Side-chain replacements in a nanobody against a bacterial peptidyl-prolyl cis-trans isomerase

Target, a bacterial peptidyl-prolyl cis-trans isomerase: MVTTDSGLQYQDSECGQGPEAASGDLVTVHYTGKLENGETFDSSVGGEPFTFPLGVGQAIPGWDEGVQGMSVGGKRTLTIPPELGYGVAGSPPVIPRNATLIFDIEVFEIQPG

Starting nanobody, numbered sequentially rather than by an antibody scheme: EVQLVESGGGLVQPGRSLTLSCAASGFTITLTPTGWYRQAPGKQRELVAAILGRLTNIADSVKGRFTISRDNAKNSIYLQMNSLRPEDTALYYCAARDLNDPEANYWGQGTQVTVSS

Computed backbone of the complex, before any changes:
């Protein structure tokens, strides 16, 4: 398990192959997001994968940091502190204050930016 | 540029239903807390419904009558309003959390719902 300077924690369960995702790339993933209590609040699994531009602020900060360096076929669990998620304020009533988020992410495609 | 565009408002009789739609552009509703607010004349804006992924909340005043849903492929959220009452008359706004400023929301222009005989 790795803890970065920002307080983001991640652990790879599978290393992917090929070029690593970098800022500006279009990355396609399946994810499952959970609250710290284990409740799943969102998942793409069983439906369409999610494609987003990495590193440009269109995802929460913990994703923009935590997906960096993943390769196609990689699987990573992110433990995202509140400051890299929805903040001290959260987004009540659906996301509580000071929420730590846990995401399982699998990368399926990387299109260079 | 971020845009939220509401539609589906109108004049309806009490007891009828309406579906409001909010189409988002410039960002994805995936991972973005979103919701519906309303403001009746002379009243403060109030939260009607909120959604993030599978988590939803419906205000007590409309619980059992209104539901919120999303369609990620269309980048849209919806408010289903059943059994409408005159007190539901308001300007309805779609809102989304600014993921780059945890204290701010983006807001649509609103769609008017009027419930009257």
């Amino acid at each position: 398990m790795v803890t970065t300077d920002s307080g983001l924690q991640y652990q790879d369960s599978e290393c992917g192959q090929g070029p690593e995702a970098a800022s500006g790339d279009l990355v396609t993933v399946h994810y499952t997001g959970k609250l710290e209590n284990g409740e799943t609040f969102d998942s793409s699994v069983g439906g369409e994968p999610f494609t987003f531009p990495l590193g440009v602020g269109q995802a929460i900060p913990g994703w923009d940091e935590g997906v960096q360096g993943m390769s196609v076929g990689g699987k990573r669990t992110l433990t995202i502190p509140p400051e890299l998620g929805y903040g001290v304020a959260g987004s009540p009533p659906v996301i509580p204050r000071n929420a730590t988020l846990i995401f399982d992410i699998e990368v399926f495609e990387i299109q260079p930016g | 540029e971020v845009q939220l565009v509401e539609s589906g408002g109108g004049l309806v009789q009490p007891g009828r239903s309406l579906t409001l739609s909010c189409a988002a552009s410039g960002f994805t509703i995936t991972l973005t807390p979103t919701g519906w607010y309303r403001q009746a004349p002379g009243k403060q804006r109030e939260l009607v419904a909120a959604i993030l992924g599978r988590l939803t909340n419906i205000a007590d005043s409309v619980k059992g009558r209104f539901t919120i849903s999303r369609d990620n492929a269309k980048n849209s959220i919806y408010l289903q309003m059943n059994s409408l009452r005159p007190e539901d008359t308001a300007l309805y706004y779609c809102a989304a959390r600014d993921l780059n400023d945890p204290e701010a929301n983006y807001w649509g222009q609103g769609t008017q719902v009027t419930v009257s005989s």

Nothing here is measured; all structures and effects on binding are model predictions.

The first mutant carries G53E in the binder's CDR2 and is predicted to be a far inferior binder. G53 only grazes target F41 and D42, and with glutamate the model finds no reliable arrangement of the complex. There may be no room for a side chain, or the loop may need a backbone shape that favors glycine. The starting design stays.

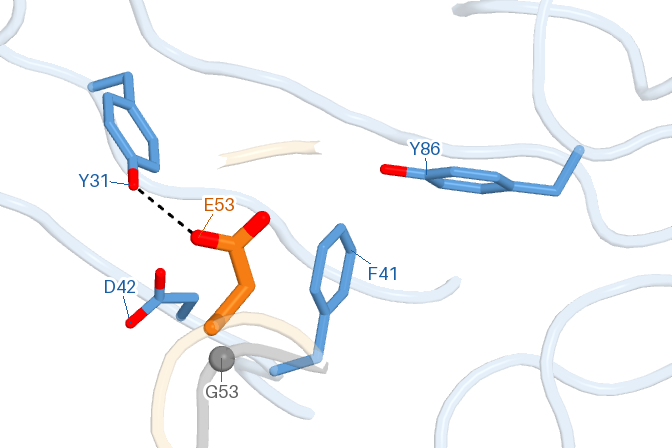
G53E near target Y31, F41, D42 and Y86, with old side chains in gray, new ones in orange and target residues in blue. Here and below, any dashes link polar atoms that lie close in one sampled model; some don't hold up in repeat predictions, and the text doesn't count them.

Computationally, the mutant carrying L31I in CDR1 and G53A binds much less favorably than the starting design. Binder L31 rests against target W63 and F103, and its backbone hydrogen-bonds to target Y86. The mutant cannot be placed with confidence, so there are no new contacts to compare. Both replacements are chemically modest, which suggests a tight steric requirement at one or both positions.

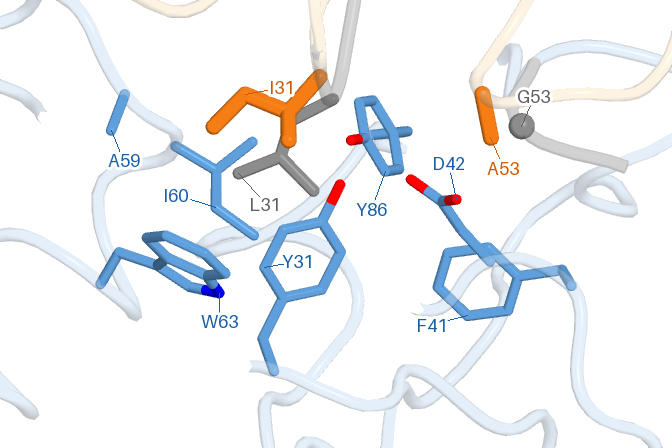
L31I and G53A with target F41, D42, W63 and Y86.

For predicted binding, R54F in CDR2 together with R97Q in CDR3 is beneficial. F54 keeps the backbone-to-backbone hydrogen bond with target F41 and extends the packing to target T40, D42 and S43. Q97 still bonds to the backbone of target G90 but gives up arginine's bond to that of Y86. Elsewhere, binder L31 gains target Y31, and binder P102 meets target Y86 and G87. This mutant cannot apportion the credit, and both replacements are carried forward.

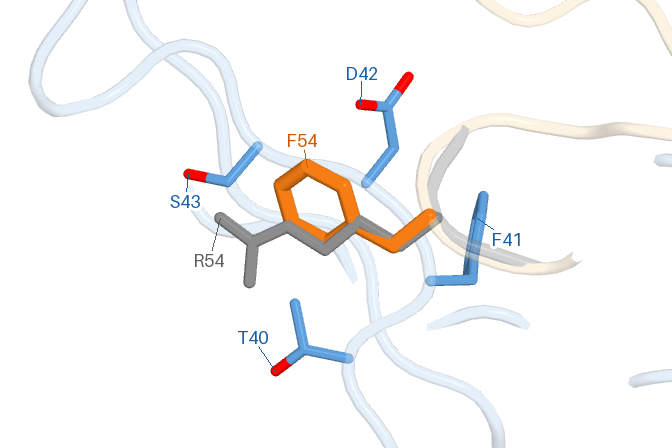
R54F alongside target T40, F41, D42 and S43.

With T30W and L55Y installed, the nanobody is expected to be inferior to the best design so far. W30 lies against target Y31 and F50, as threonine does. Y55 keeps leucine's contacts with target F41 and V94, reaches L35 and hydrogen-bonds to E39, while binder L52 gains target V94. These added contacts do not explain the decline, and the pair is dropped.

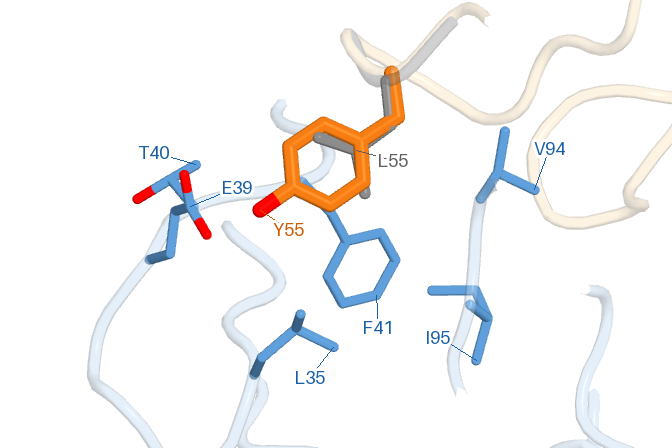
L55Y among target L35, E39, F41 and V94.

In the model, the T56I mutant binds comparably to the best design so far. Threonine and isoleucine at this CDR2 position both merely brush target V94, so the more hydrophobic side chain probably has little surface to bury. T56 stays.

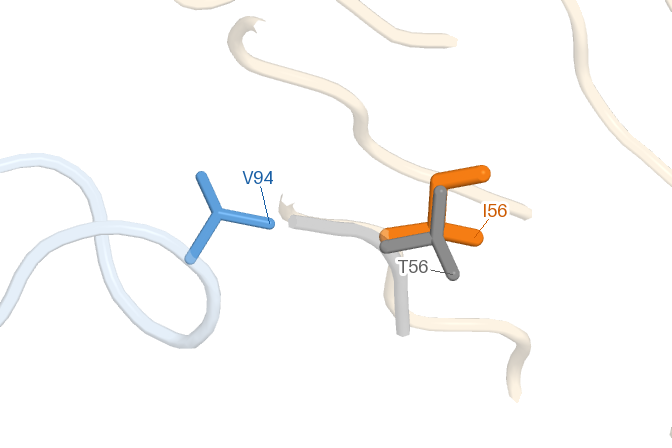
T56I beside target V94.

As far as computed binding goes, T28S with L55R is beneficial. S28 retains threonine's contact with target F50. R55 still lies along target F41 and V94, and adds a salt bridge to target E39 and a hydrogen bond to the V94 backbone. Arginine plausibly suits this spot because its aliphatic stem covers nonpolar surface while its charged tip finds polar partners. Binder A50 and L52 also gain target V94, and binder L47 leaves target P93. Both replacements are kept.

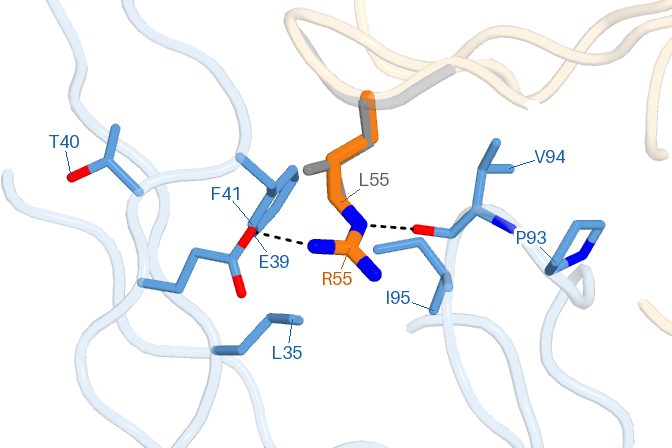
L55R with target E39, F41, P93 and V94.

With R55L installed, the nanobody is predicted to be an inferior binder. Leucine still covers target F41 and V94 but can form neither the salt bridge nor the side-chain hydrogen bond, and the contacts of binder L47, A50 and L52 revert. Because S28 remains, this mutant isolates position 55 and shows that the model prefers arginine to leucine there. R55 stays.

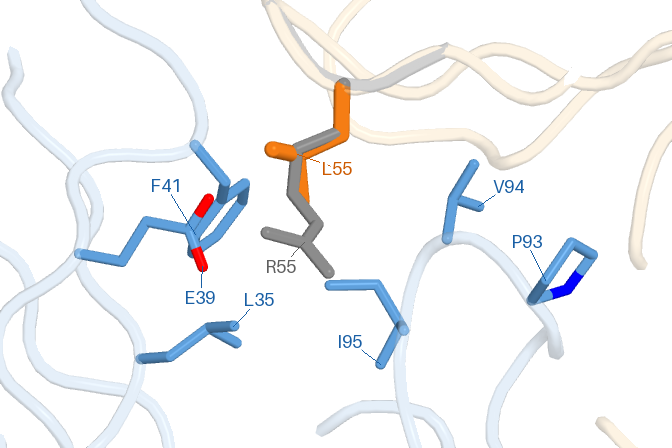
R55L with target E39, F41, P93 and V94.

Computationally, the F54L mutant binds about as well as the best design so far. Leucine preserves the backbone bond to target F41 and the packing against F41 and D42, while losing T40 and S43. The ring's wider coverage therefore seems to add little. F54 is retained.

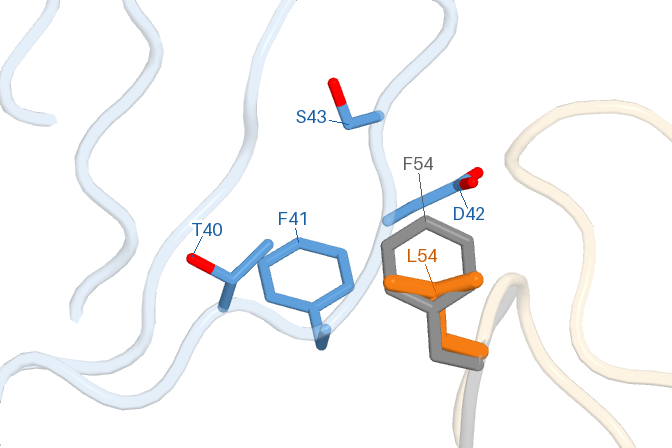
F54L next to target T40, F41, D42 and S43.

For modelled binding, T30Y with Q97D is severely detrimental. In the best design so far, T30 sits against target Y31 and F50, and Q97 bonds to the backbone of target G90. The mutant yields no trustworthy complex. Tyrosine may crowd the target's aromatic rings, or the shorter, negatively charged aspartate may be unable to replace glutamine's bond. Neither is kept.

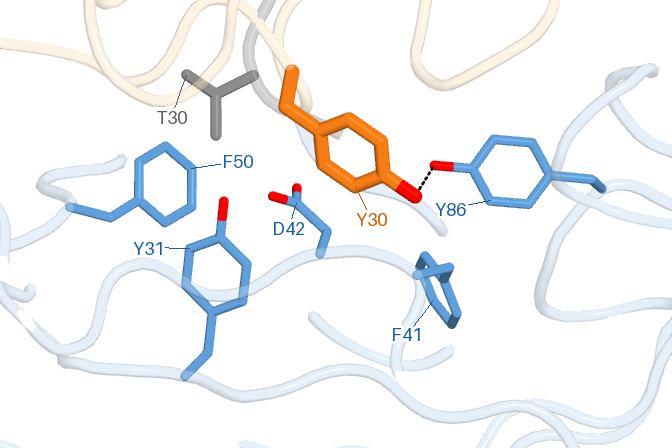
T30Y near target Y31, F41, F50 and Y86.

With L52I and Q97M in place, the nanobody is expected to be a far poorer binder. Binder L52 nestles among target F41, Y86, V94 and I95, and the model cannot settle on how the mutant docks. Isoleucine branches closer to the backbone and may fit that hydrophobic patch badly, while methionine lacks the amide with which Q97 can bond to target G90. Either could be responsible, and both are discarded.

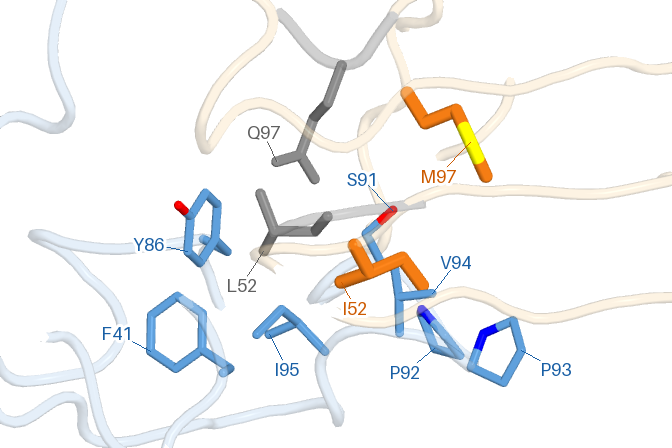
L52I and Q97M, laid onto the earlier design's pose, with target F41, Y86, S91, V94 and I95.

In the model, the mutant carrying F54S and L99F binds less favorably than the best design so far. S54 keeps the backbone pairing with target F41 and adds another hydrogen bond to that backbone, but loses the ring's packing. In CDR3, F99 keeps leucine's contacts with target A59, I60 and Y86 and adds Q58, while binder N100 loses its bond to the backbone of target G57. The larger ring may displace its neighbor, though a cost from serine cannot be excluded.

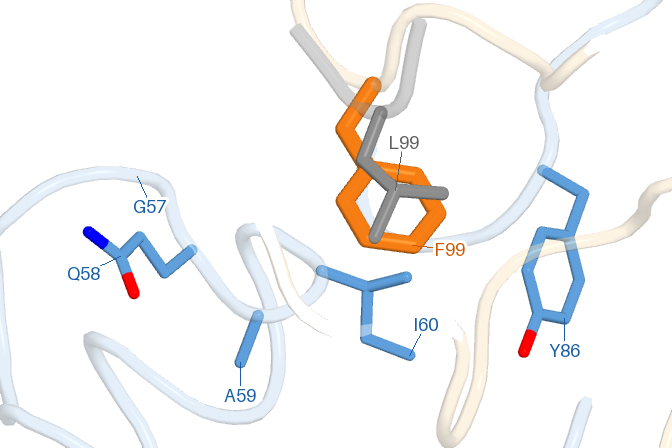
L99F with target G57, Q58, A59, I60 and Y86.

As far as predicted binding goes, F54R with N100Q is neutral. R54 keeps the backbone bond to target F41, and its packing shrinks to that residue alone. Q100 touches target G57 and bonds to its backbone just as asparagine does. Unless Q100 masks a loss, restoring arginine costs little, which hints that R97Q mattered more in the earlier R54F and R97Q pair. F54 and N100 stay.

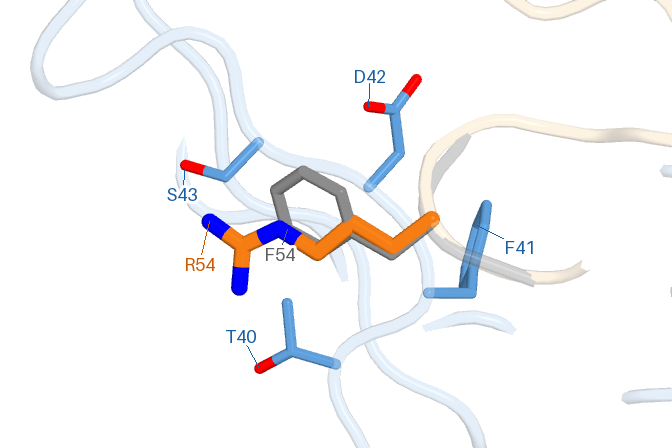
F54R alongside target T40, F41, D42 and S43.

With L31I and Q97Y installed, the nanobody is predicted to be a much weaker binder. I31 keeps target Y31, W63 and the backbone bond to Y86, but trades F103 for A59. Y97 lies against target Y86 and bonds to its backbone instead of that of G90. Among other shifts, binder L99 moves from target Y86 to Q58, and binder N100 loses its bond to target G57. A poorer fit at 31 and a disturbed CDR3 are both plausible causes.

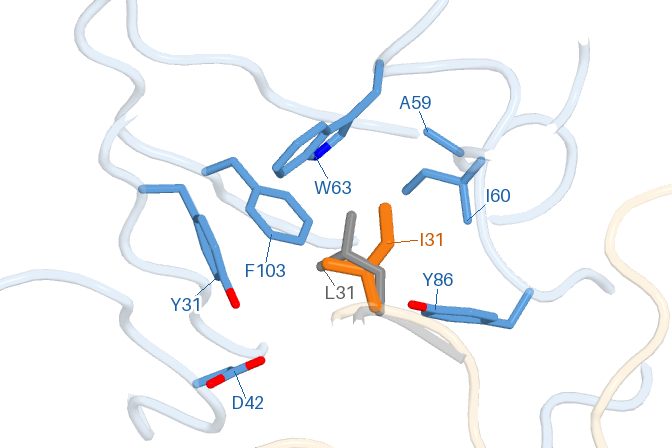
L31I among target Y31, A59, W63, Y86 and F103.

Computationally, the G53D mutant binds far less favorably than the best design so far. Glycine makes only glancing contact with target F41 and D42, yet aspartate leaves no credible binding geometry. Repulsion from D42 could contribute, but the mutant containing uncharged alanine fares similarly, albeit alongside L31I. A need for glycine's size or backbone freedom would fit all three.

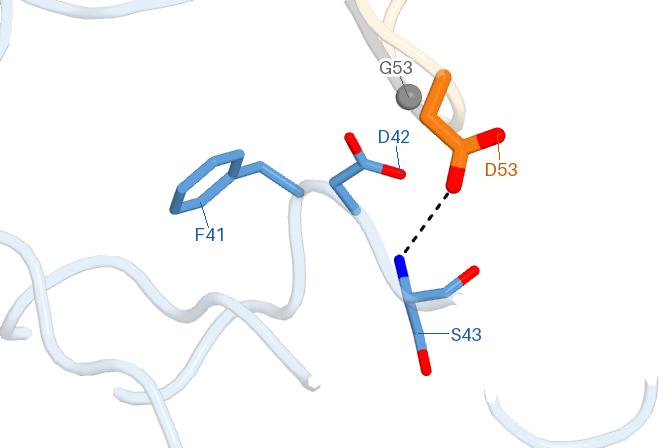
G53D beside target F41, D42 and S43.

For computed binding, P33S in CDR1 with N57R in CDR2 is strongly detrimental. P33 presses against target Y86 and S91, whereas serine only skims S91 and V94. R57 keeps asparagine's contact with target P93, adds a bond to its backbone and reaches V94. Binder A50 loses target V94, and binder P102 loses target G87. Losing proline's packing and rigidity is a reasonable explanation, but arginine's bulk may also hurt.

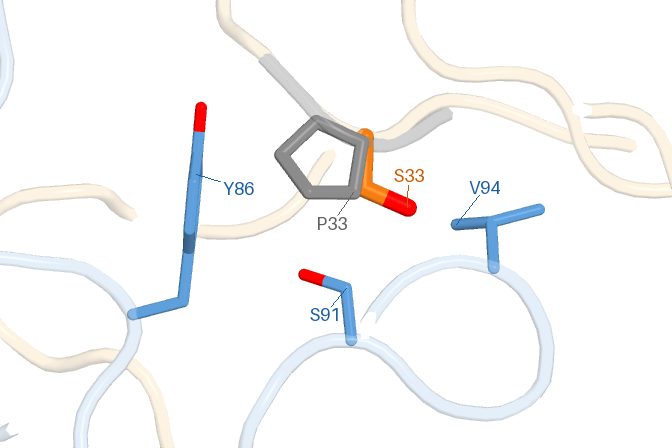
P33S with target Y86, S91 and V94.

With L31F and E103H in place, the nanobody is expected to be an inferior binder. F31 retains target W63 and the backbone bond to Y86, but exchanges Y31 and F103 for F50, A59 and I60. Binder E103 is only marginally in contact with target A89, and histidine finds no stable partner. Binder S28, A50 and L52 lose target F50, V94 and F41 respectively, although CDR3 gains target S91 and A89. The larger ring may be shifting how the whole binder sits.

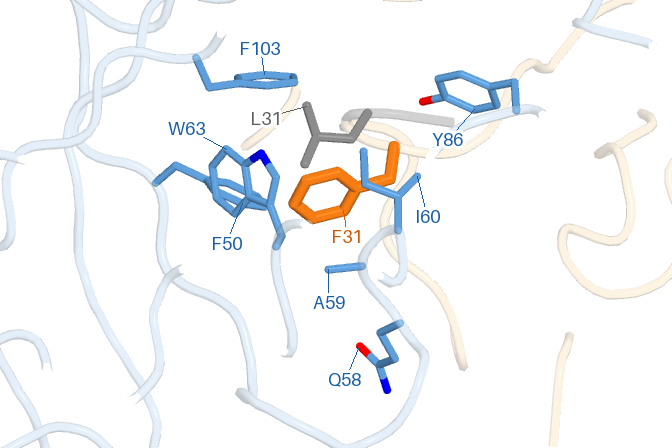
L31F among target F50, A59, I60, W63 and F103.

In the model, the mutant carrying L31P and F54M binds unfavorably compared with the best design so far. P31 preserves the backbone bond to target Y86 but loses the packing against Y31, W63 and F103. M54 keeps most of phenylalanine's contacts, missing only target T40. Since position 54 tolerates leucine, the vacated aromatic pocket is the likelier cause, though it is not isolated here.

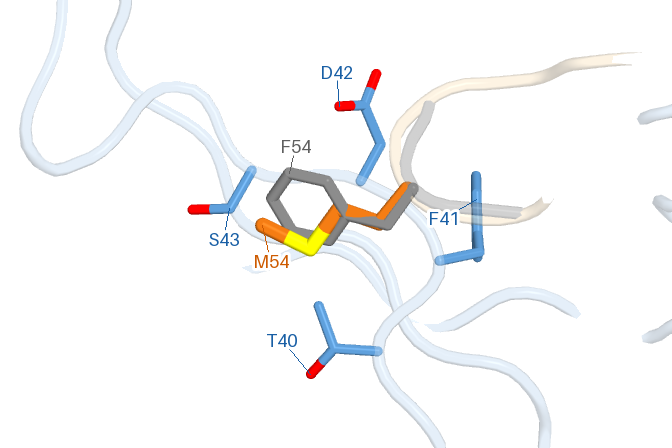
F54M next to target T40, F41, D42 and S43.

As far as modelled binding goes, L52F with E103D is detrimental. F52 meets the same target residues as leucine, namely F41, Y86, V94 and I95. D103, like glutamate, hardly reaches target A89, and binder P33 gains target I95. The contacts offer no clear reason for the loss, and L52 and E103 stay.

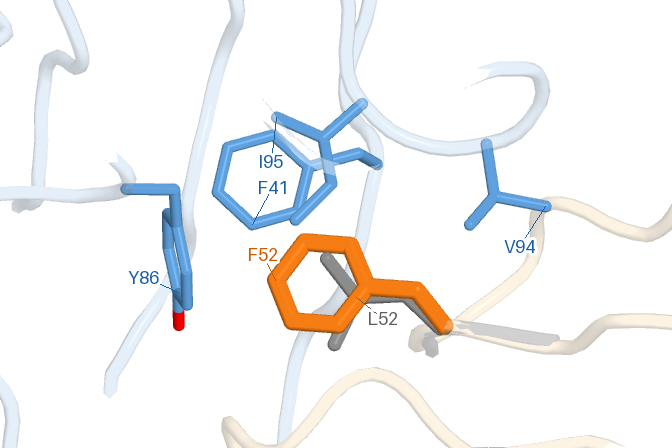
L52F surrounded by target F41, Y86, V94 and I95.

With N57G installed, the nanobody is predicted to be a superior binder. Binder N57 rests on target P93, whereas glycine only grazes P93 and V94, and binder A50 loses target V94. The contacts thus do not account for the gain. Removing the side chain may relieve crowding against this target loop or let the binder's backbone relax. The replacement is kept.

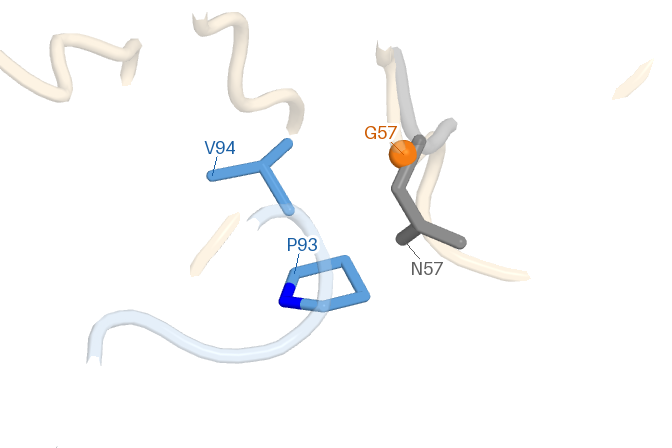
N57G beside target P93 and V94.

The best design overall carries T28S, R54F, L55R, N57G and R97Q. Its interface is modelled with confidence, and it is predicted to bind far better than the starting nanobody.

Final sequence: EVQLVESGGGLVQPGRSLTLSCAASGFSITLTPTGWYRQAPGKQRELVAAILGFRTGIADSVKGRFTISRDNAKNSIYLQMNSLRPEDTALYYCAAQDLNDPEANYWGQGTQVTVSS

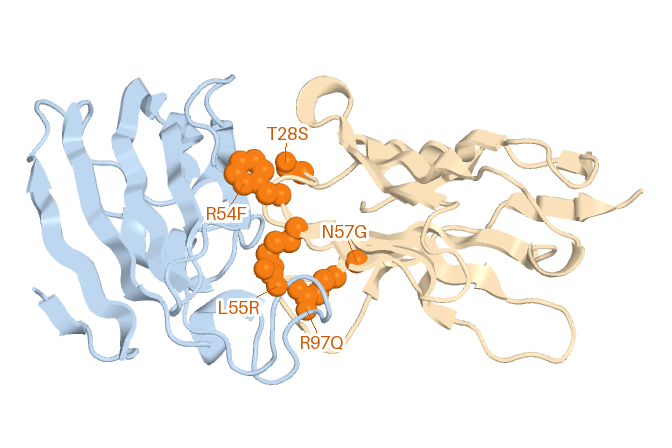
The whole final complex, with the target in pale blue, the binder in pale orange and side chains that differ from the start as orange spheres.

The predictions favor a binder that meets this target's hydrophobic surface with medium-sized nonpolar side chains. Binder L31 fills the pocket of target Y31, W63 and F103; L52 sits among target F41, Y86, V94 and I95; L99 covers target A59, I60 and Y86; and P33 lies against target Y86 and S91. Small residues at binder positions 28 and 30 border target F50.

Around that core, the predictions favor arginine at binder position 55, facing target E39, and glycine at 53 and 57. Binder Q97 and N100 supply hydrogen bonds to the target backbone at G90 and G57, and framework R70, never varied, pairs with target D42. Binder position 54 bonds to target F41 through its backbone and accepts phenylalanine, leucine or apparently arginine.

The clearest things to avoid are acidic residues at binder position 53, probably any side chain there, and a return to leucine at 55. Aromatic rings at 30, 31, 52, 97 or 99, isoleucine at 31 or 52, proline at 31, serine at 33, and aspartate or methionine at 97 all accompany weaker predicted binding, though each appears only with a second replacement. Extra contacts alone are a poor guide to what the model prefers.